The binder covers a mostly helical surface of the DUF7344 domain-containing protein from Halopelagius longus, where two phenylalanines and a glycine lie among charged side chains. The binder itself is a 92-residue minibinder that approaches with its first and third helices.

Target sequence: MKETEAFRVLGSADRQILLHELVRADEGMAEEELARRVAARRHRTSPDSLGEEDIERAHIRLAHFHFPLLRDLRIIEQNEDEVCLTESERRDQLLEAAAELDEWPYALPYSSRPRGSE

Starting binder sequence: SKKEKEKKKKKKQLQLMKKINDIFEDIVEEEPDDKELAKQLDKILELAAKMKPEFLEEPIELLRKLKKNASDEVKELFKEAIEPLKEMMKKN

Modelled complex:
């Protein structure tokens, strides 16, 4: 992966959040759930203050702006309404670049891990 | 150290890209009218003028994509933003 390609991917707060959520999920994630997590982390809102409008706006950004870029660069794969990271050298190189730059814009240790019955 | 200075420069460029992409995200999400779109494109140009030329390819590609799907009237606004970016990119 070219350095400029990694900078393009990492040059968006939305894209950094969605990539981190997909790394933590390990398996894929439904697009709407990903949009919910992006919206929550982008605005640091409580779960009770997230409305359908907030999720829809994030989903529009993902579907029309971020997913096309990430698919073209072969960082994600989409199947129906599910999104996952590719298992590829390109993904690994991207994650190394992100770590080297300390460019994960979230610092909420609890935001991406589900708790048991919840 | 040299590595810390280079990393700081890269981070500053990345922050400019993030600001530009936030504007693009607003354009896609809100579908602004022509007046608001022109203001947003002017802001993109202002931020892009602070970037290294090698990072300008993405904003140009995004504008071309938006232009392709825009009405004929709106296409002209995107064209007017693309030309200055192409000139900035040629100034190595």

All structures and binding outcomes here are computed predictions, and none comes from an experiment. Each round makes a change to the template, the best binder so far, and is judged against it. Changed residues always belong to the binder.

## Round 1: L62→F

Q: L62, in helix 3, rests against target F65. Is the L62→F variant worse at binding than the template?

A: No, it is predicted to be equivalent. Phenylalanine meets the same target ring and seems to do the same job. The template keeps leucine.

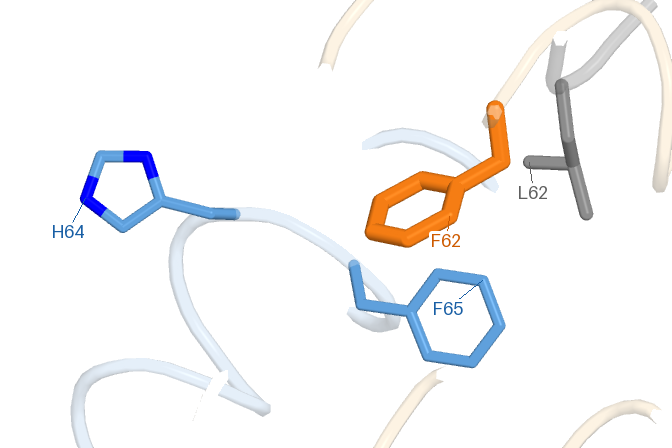
L62→F beside target H64 and F65, with the old side chain gray, the new one orange and target residues blue. Each close-up shows one of several predicted models, with close polar atoms joined by dashes; the description keeps to bonds found in a majority of the models.

## Round 2: F24→Y

Q: F24, in helix 1, also leans on target F65. Is F24→Y worth making?

A: Probably not; binding is predicted to fall sharply. The variant has no reliable modelled placement, so its contacts are unknown. The added hydroxyl may suit this nonpolar spot poorly. F24 stays.

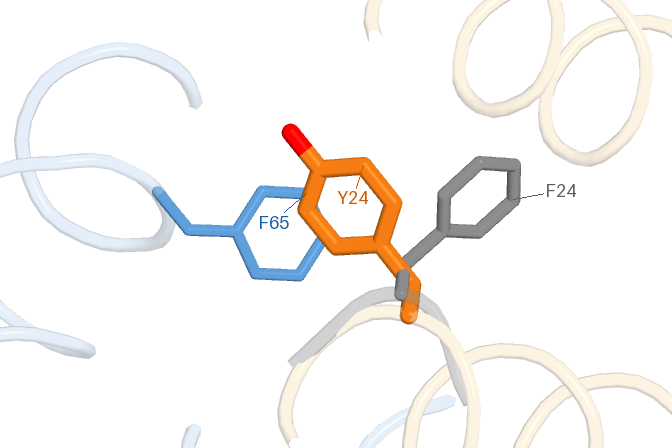
F24→Y beside target F65.

## Round 3: L14→W

Q: L14, in helix 1, nestles among target F7, L10, G11 and E103. Claim: L14→W makes a better binder. Agree or disagree?

A: Disagree; predicted binding is far worse. No trustworthy bound arrangement emerges, possibly because tryptophan is too bulky for the space leucine fills. The change is dropped.

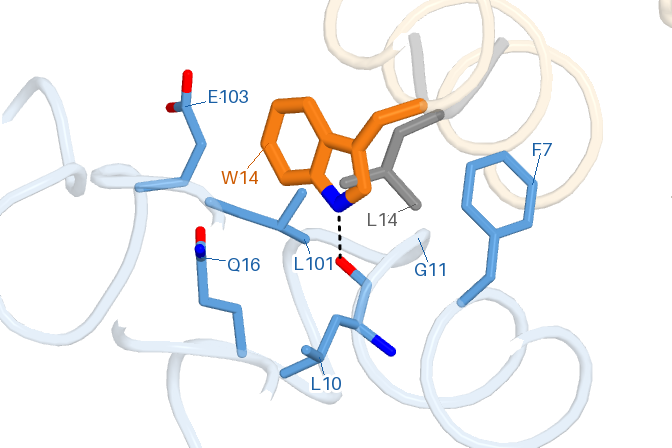
L14→W among target F7, L10, G11 and E103.

## Round 4: L66→F

Q: L66, in helix 3, has no consistent contact with the target. What is the effect of L66→F on binding?

A: Positive, and the predicted gain is large. F66 reaches target F65, as does binder V28, while binder N21 meets target S12. Binder E58 loses its salt bridge to target R15. The larger side chain probably helps enclose the target's ring in nonpolar groups. This variant becomes the template.

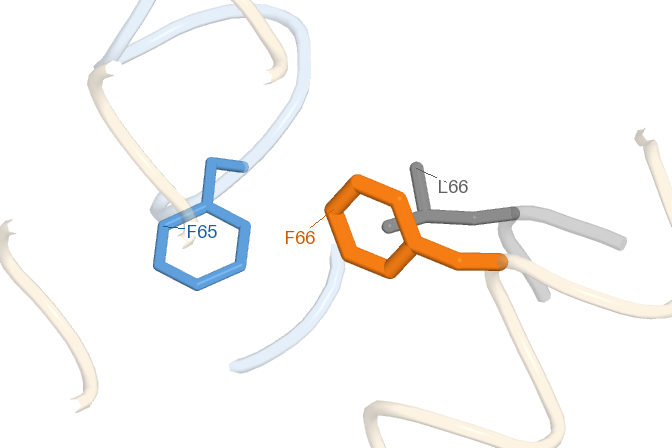
L66→F beside target F65.

## Round 5: M17→A

Q: M17, in helix 1, lies across target F7 and G11. Does the M17→A variant bind worse than the template?

A: Yes, far worse in the prediction. Alanine retains target F7 but misses G11. Binder N21 leaves target S12, and binder E58 switches its salt bridge from target R8 to R15. The short side chain likely leaves a gap, and M17 stays.

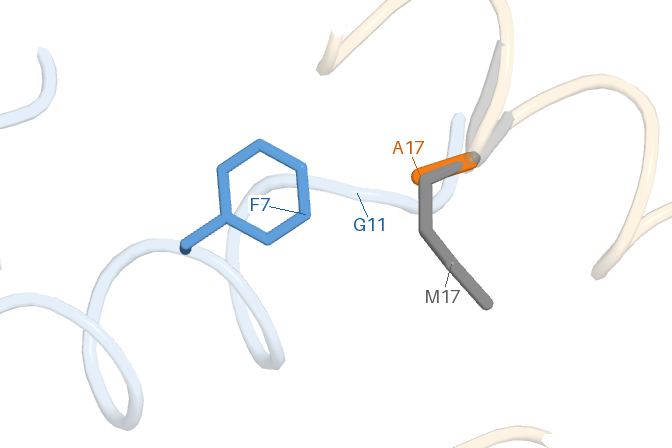
M17→A beside target F7 and G11.

## Round 6: E29→M

Q: E29, in helix 1, touches target R57 and forms a salt bridge with target R61. Is E29→M worth it?

A: Probably not; a steep drop in binding is predicted. Methionine touches target R57, I60 and R61 but cannot pair with a charge, and binder E25 loses contacts with target S12 and H66. A new salt bridge from binder E30 to target R57 apparently fails to compensate. E29 stays.

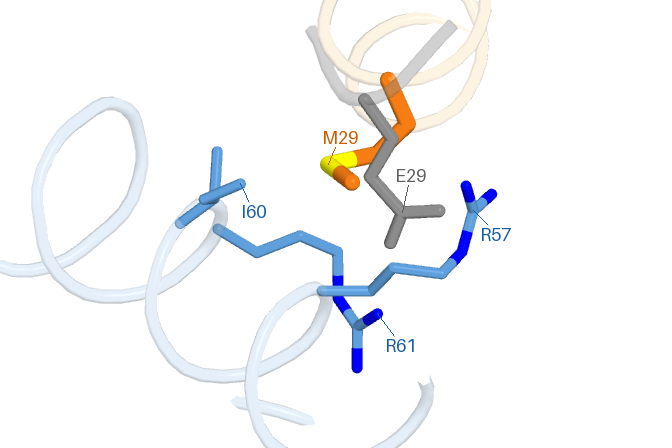
E29→M near target R57, I60 and R61.

## Round 7: N21→E

Q: N21, in helix 1, hydrogen-bonds to the backbone of target G11 and touches target S12 and F65. Claim: N21→E improves binding. Agree or disagree?

A: Disagree; it is expected to bind much worse. Glutamate gains a salt bridge to target R15, but the bond to G11 disappears, as does the backbone bond between binder K18 and that glycine. Glutamate's side chain cannot donate a hydrogen bond as asparagine's does, which may explain the loss. N21 stays.

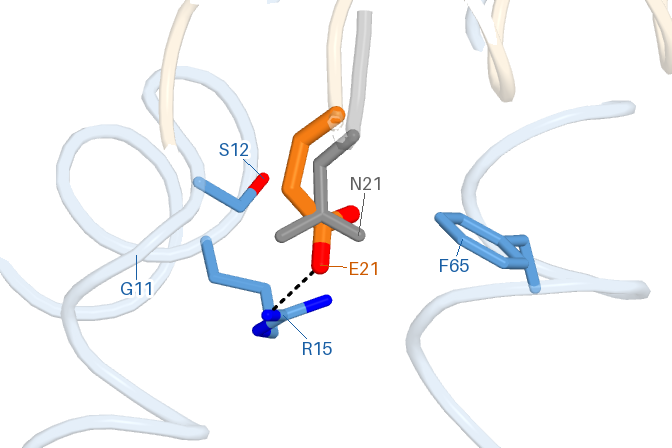
N21→E among target G11, S12, R15 and F65.

## Round 8: K65→M

Q: Binder K65, in helix 3, only grazes target P68. How does K65→M affect binding?

A: Positively, by prediction. Methionine settles against target F65 and L69, which plausibly prefer an uncharged neighbor. Binder K11 gains polar contacts with target L101 and E103, and binder N21 with target R15, though binder M17, K18 and V28 lose some packing. The change joins F66 in the template.

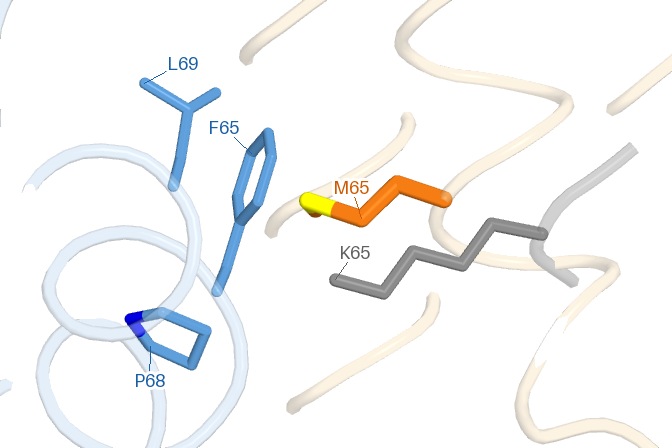
K65→M near target F65, P68 and L69.

## Round 9: F24→Y

Q: F24 still sits against target F65, now with binder M65 and F66 present. Is F24→Y worse than this template?

A: Yes, predicted binding is again far worse. Tyrosine keeps the ring contact, but binder E25, D26 and E29 lose salt bridges to target R115. The cost of burying a hydroxyl could account for both attempts. F24 stays.

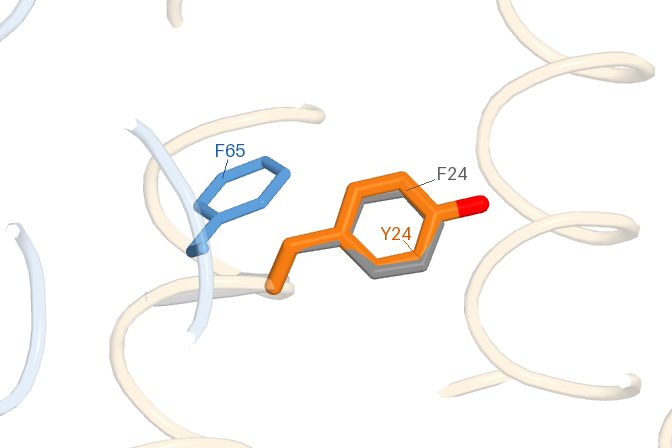
F24→Y next to target F65.

## Round 10: L14→S

Q: L14 now contacts target F7, L10 and E103. Is the smaller, polar L14→S worth making?

A: Probably not; binding is predicted to weaken greatly. Serine hardly reaches target F7, and binder K7, K11 and K18 lose contacts too. Since tryptophan also fares badly, the site seems to need a medium-sized nonpolar group. L14 stays.

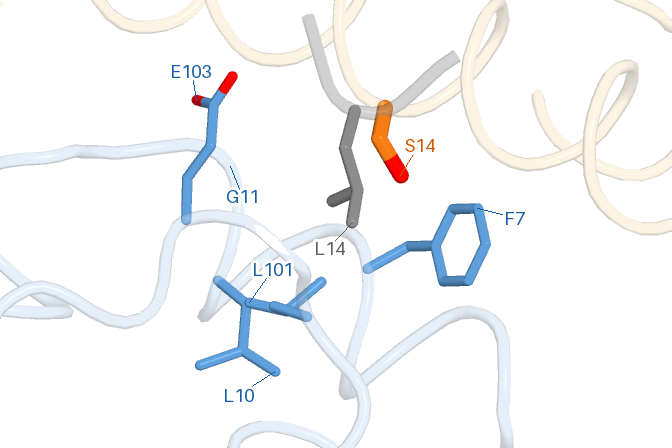
L14→S among target F7, L10, G11, L101 and E103.

## Round 11: Q13→H

Q: Q13, in helix 1, touches target F7. Claim: Q13→H binds better than the template. Agree or disagree?

A: Disagree; computed binding is about equal. Histidine touches the same ring and apparently offers it nothing extra. The template is unchanged.

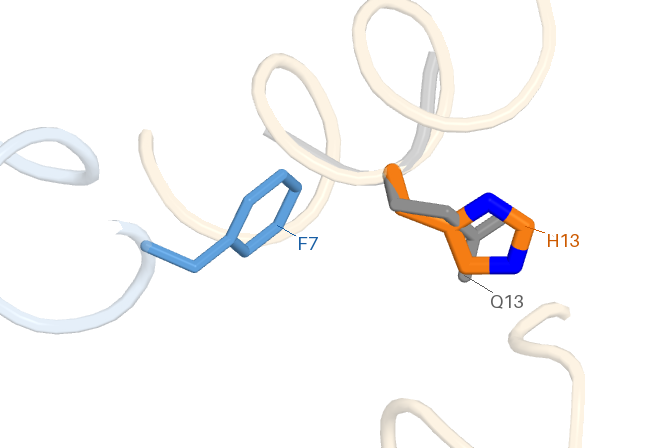
Q13→H beside target F7.

## Round 12: E58→A

Q: E58, in helix 3, touches target F7, hydrogen-bonds to target T4 and forms a salt bridge with target R8. What is the effect of E58→A?

A: Positive: predicted binding improves. Alanine still meets target F7 and R8, and binder E61 takes up the salt bridge. Perhaps a methyl group beside the ring avoids the cost of stripping water from a charge, though the contacts alone do not settle this. A58 enters the template.

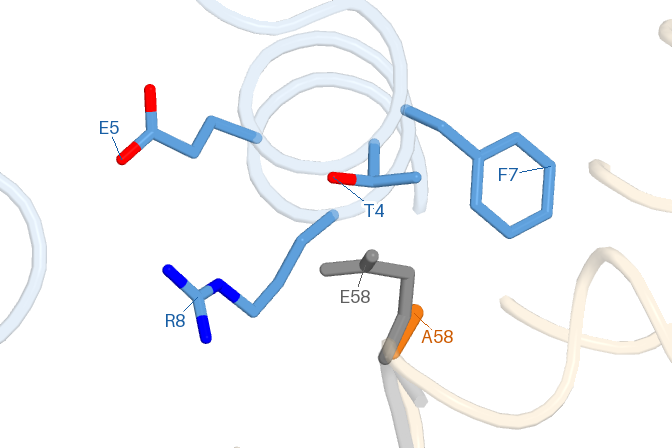
E58→A near target T4, E5, F7 and R8.

## Round 13: Q15→E

Q: Q15, in helix 1, just brushes target E103. Is the Q15→E variant a worse binder?

A: No, it is modelled as about equivalent. Two negative charges now lie close together, but water may screen them at this edge of the interface. Q15 stays.

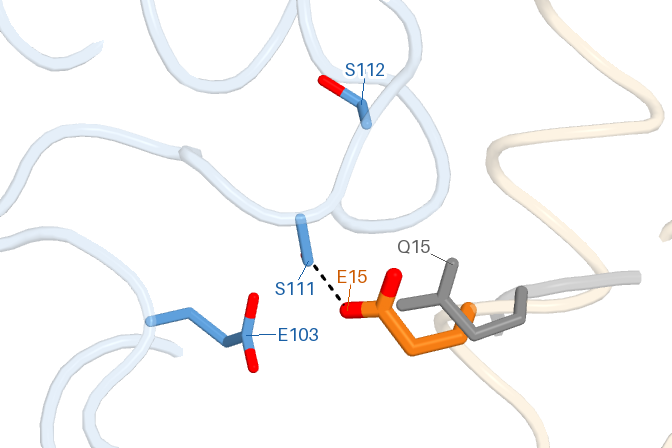
Q15→E near target E103, S111 and S112.

## Round 14: E61→A

Q: Binder E61, in helix 3, lies against target R8 in a salt bridge. Is E61→A worthwhile?

A: Not for binding; little difference is expected. Alanine still touches the arginine, suggesting that the charge pair adds little. The template keeps E61.

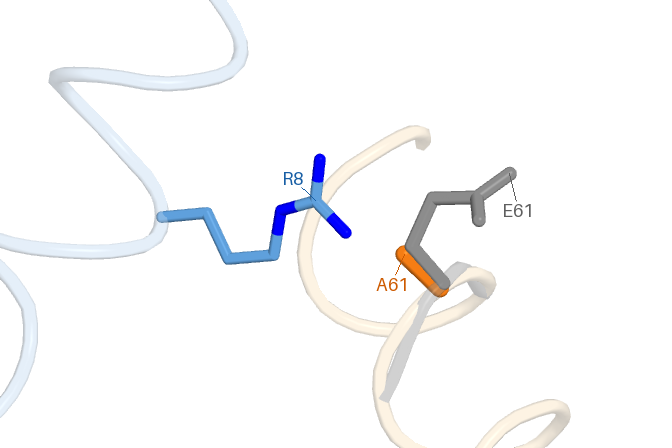
E61→A beside target R8.

## Round 15: L62→W

Q: L62 now touches both R8 and F65 of the target. Claim: L62→W makes a better binder. Agree or disagree?

A: Disagree; predicted binding is much weaker. Tryptophan contacts target F65 and L69, but binder Q13 and M17 leave target F7, and binder K18 loses its backbone bond to target G11. Phenylalanine is tolerated in round 1, so the larger double ring may be enough to displace helix 1. L62 stays.

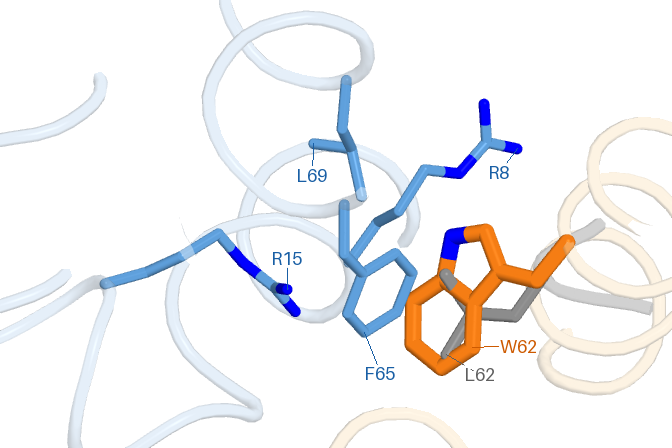
L62→W among target R8, R15, F65 and L69.

## Round 16: E25→N

Q: E25, in helix 1, forms salt bridges with target R42 and R61, hydrogen-bonds to target H66, touches target F65 and lies near the target's acidic D14. What is the effect of E25→N?

A: Neutral, as computed. Asparagine gives up the salt bridges but hydrogen-bonds to target D14 and H66. Turning a repulsion into a bond probably offsets the loss. The template is unchanged.

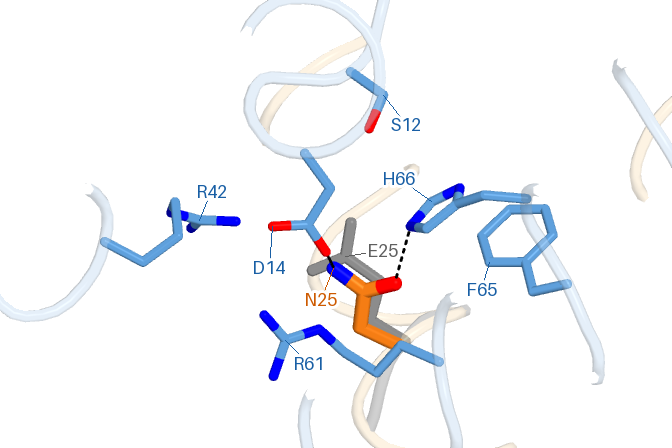
E25→N among target D14, R42, R61, F65 and H66.

## Round 17: K10→R

Q: K10, in helix 1, pairs with the charge of target E3 and touches target L101. Does K10→R bind worse?

A: No, the prediction is about the same. Arginine makes no lasting target contact, which suggests the lysine's contacts are dispensable. The change is not adopted.

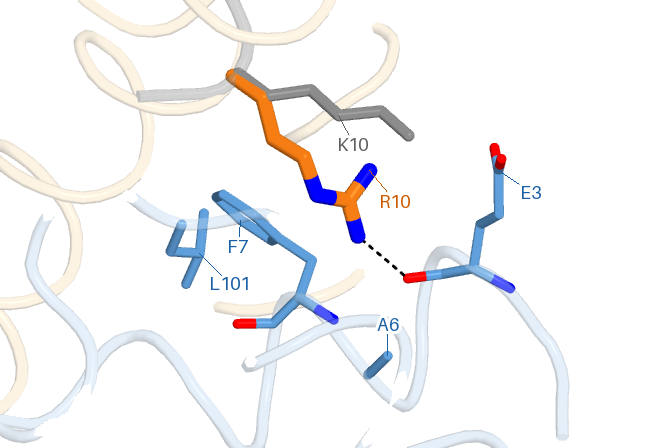
K10→R near target E3, A6, F7 and L101.

## Round 18: F55→W

Q: F55, in helix 3, rests on target F7. Is F55→W worth it?

A: Not for binding, which is expected to hold level. Tryptophan keeps target F7 and adds target E3 and T4, polar neighbors that may reward a larger ring very little. F55 stays.

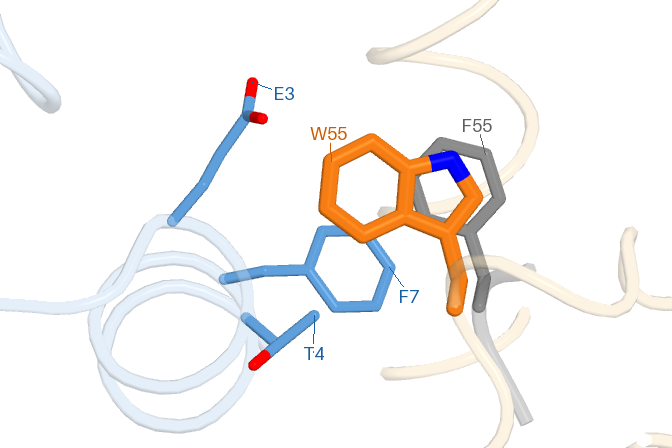
F55→W beside target E3, T4 and F7.

## Round 19: E61→D

Q: Binder E61 still forms its salt bridge with target R8. Claim: the shorter E61→D binds better. Agree or disagree?

A: Disagree; predicted binding is roughly equal. Aspartate preserves the bridge, and with alanine doing as well, this position appears permissive. E61 stays.

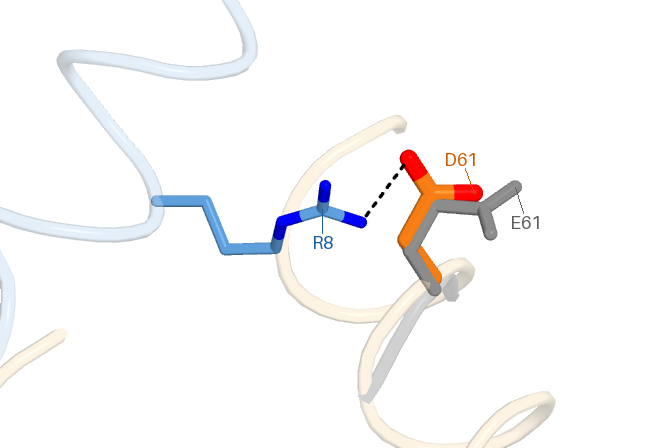
E61→D beside target R8.

## What the predictions favor

The best design carries E58→A/K65→M/L66→F and is predicted, with a confidently modelled interface, to bind far better than the starting binder.

Final sequence: SKKEKEKKKKKKQLQLMKKINDIFEDIVEEEPDDKELAKQLDKILELAAKMKPEFLEAPIELLRMFKKNASDEVKELFKEAIEPLKEMMKKN

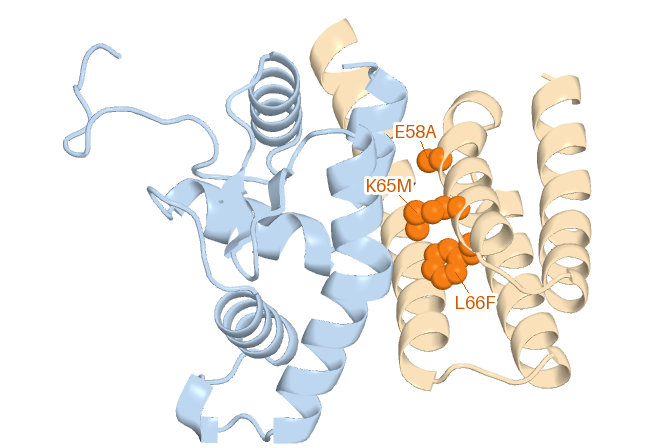
The final complex, with the target pale blue, the binder pale orange and the E58→A/K65→M/L66→F side chains as orange spheres.

The predictions favor nonpolar cover for the target's F65 and F7. Binder F24, L62, M65 and F66 surround the first, with phenylalanine also acceptable at position 62 in the starting design. Beside the second, the binder does best with leucine at 14, a long methionine at 17 and a small alanine at 58.

The favored polar features are the hydrogen bonds from binder N21 and the K18 backbone to target G11, and an acidic binder residue 29 facing target R61. Binder positions 10, 13, 15, 25, 55 and 61 tolerate the replacements tried, even some that remove salt bridges.

For predicted binding, avoid tryptophan at binder positions 14 and 62, very small side chains at 14 and 17, tyrosine at 24, an acid at 21, and trading the charge at 29 for methionine.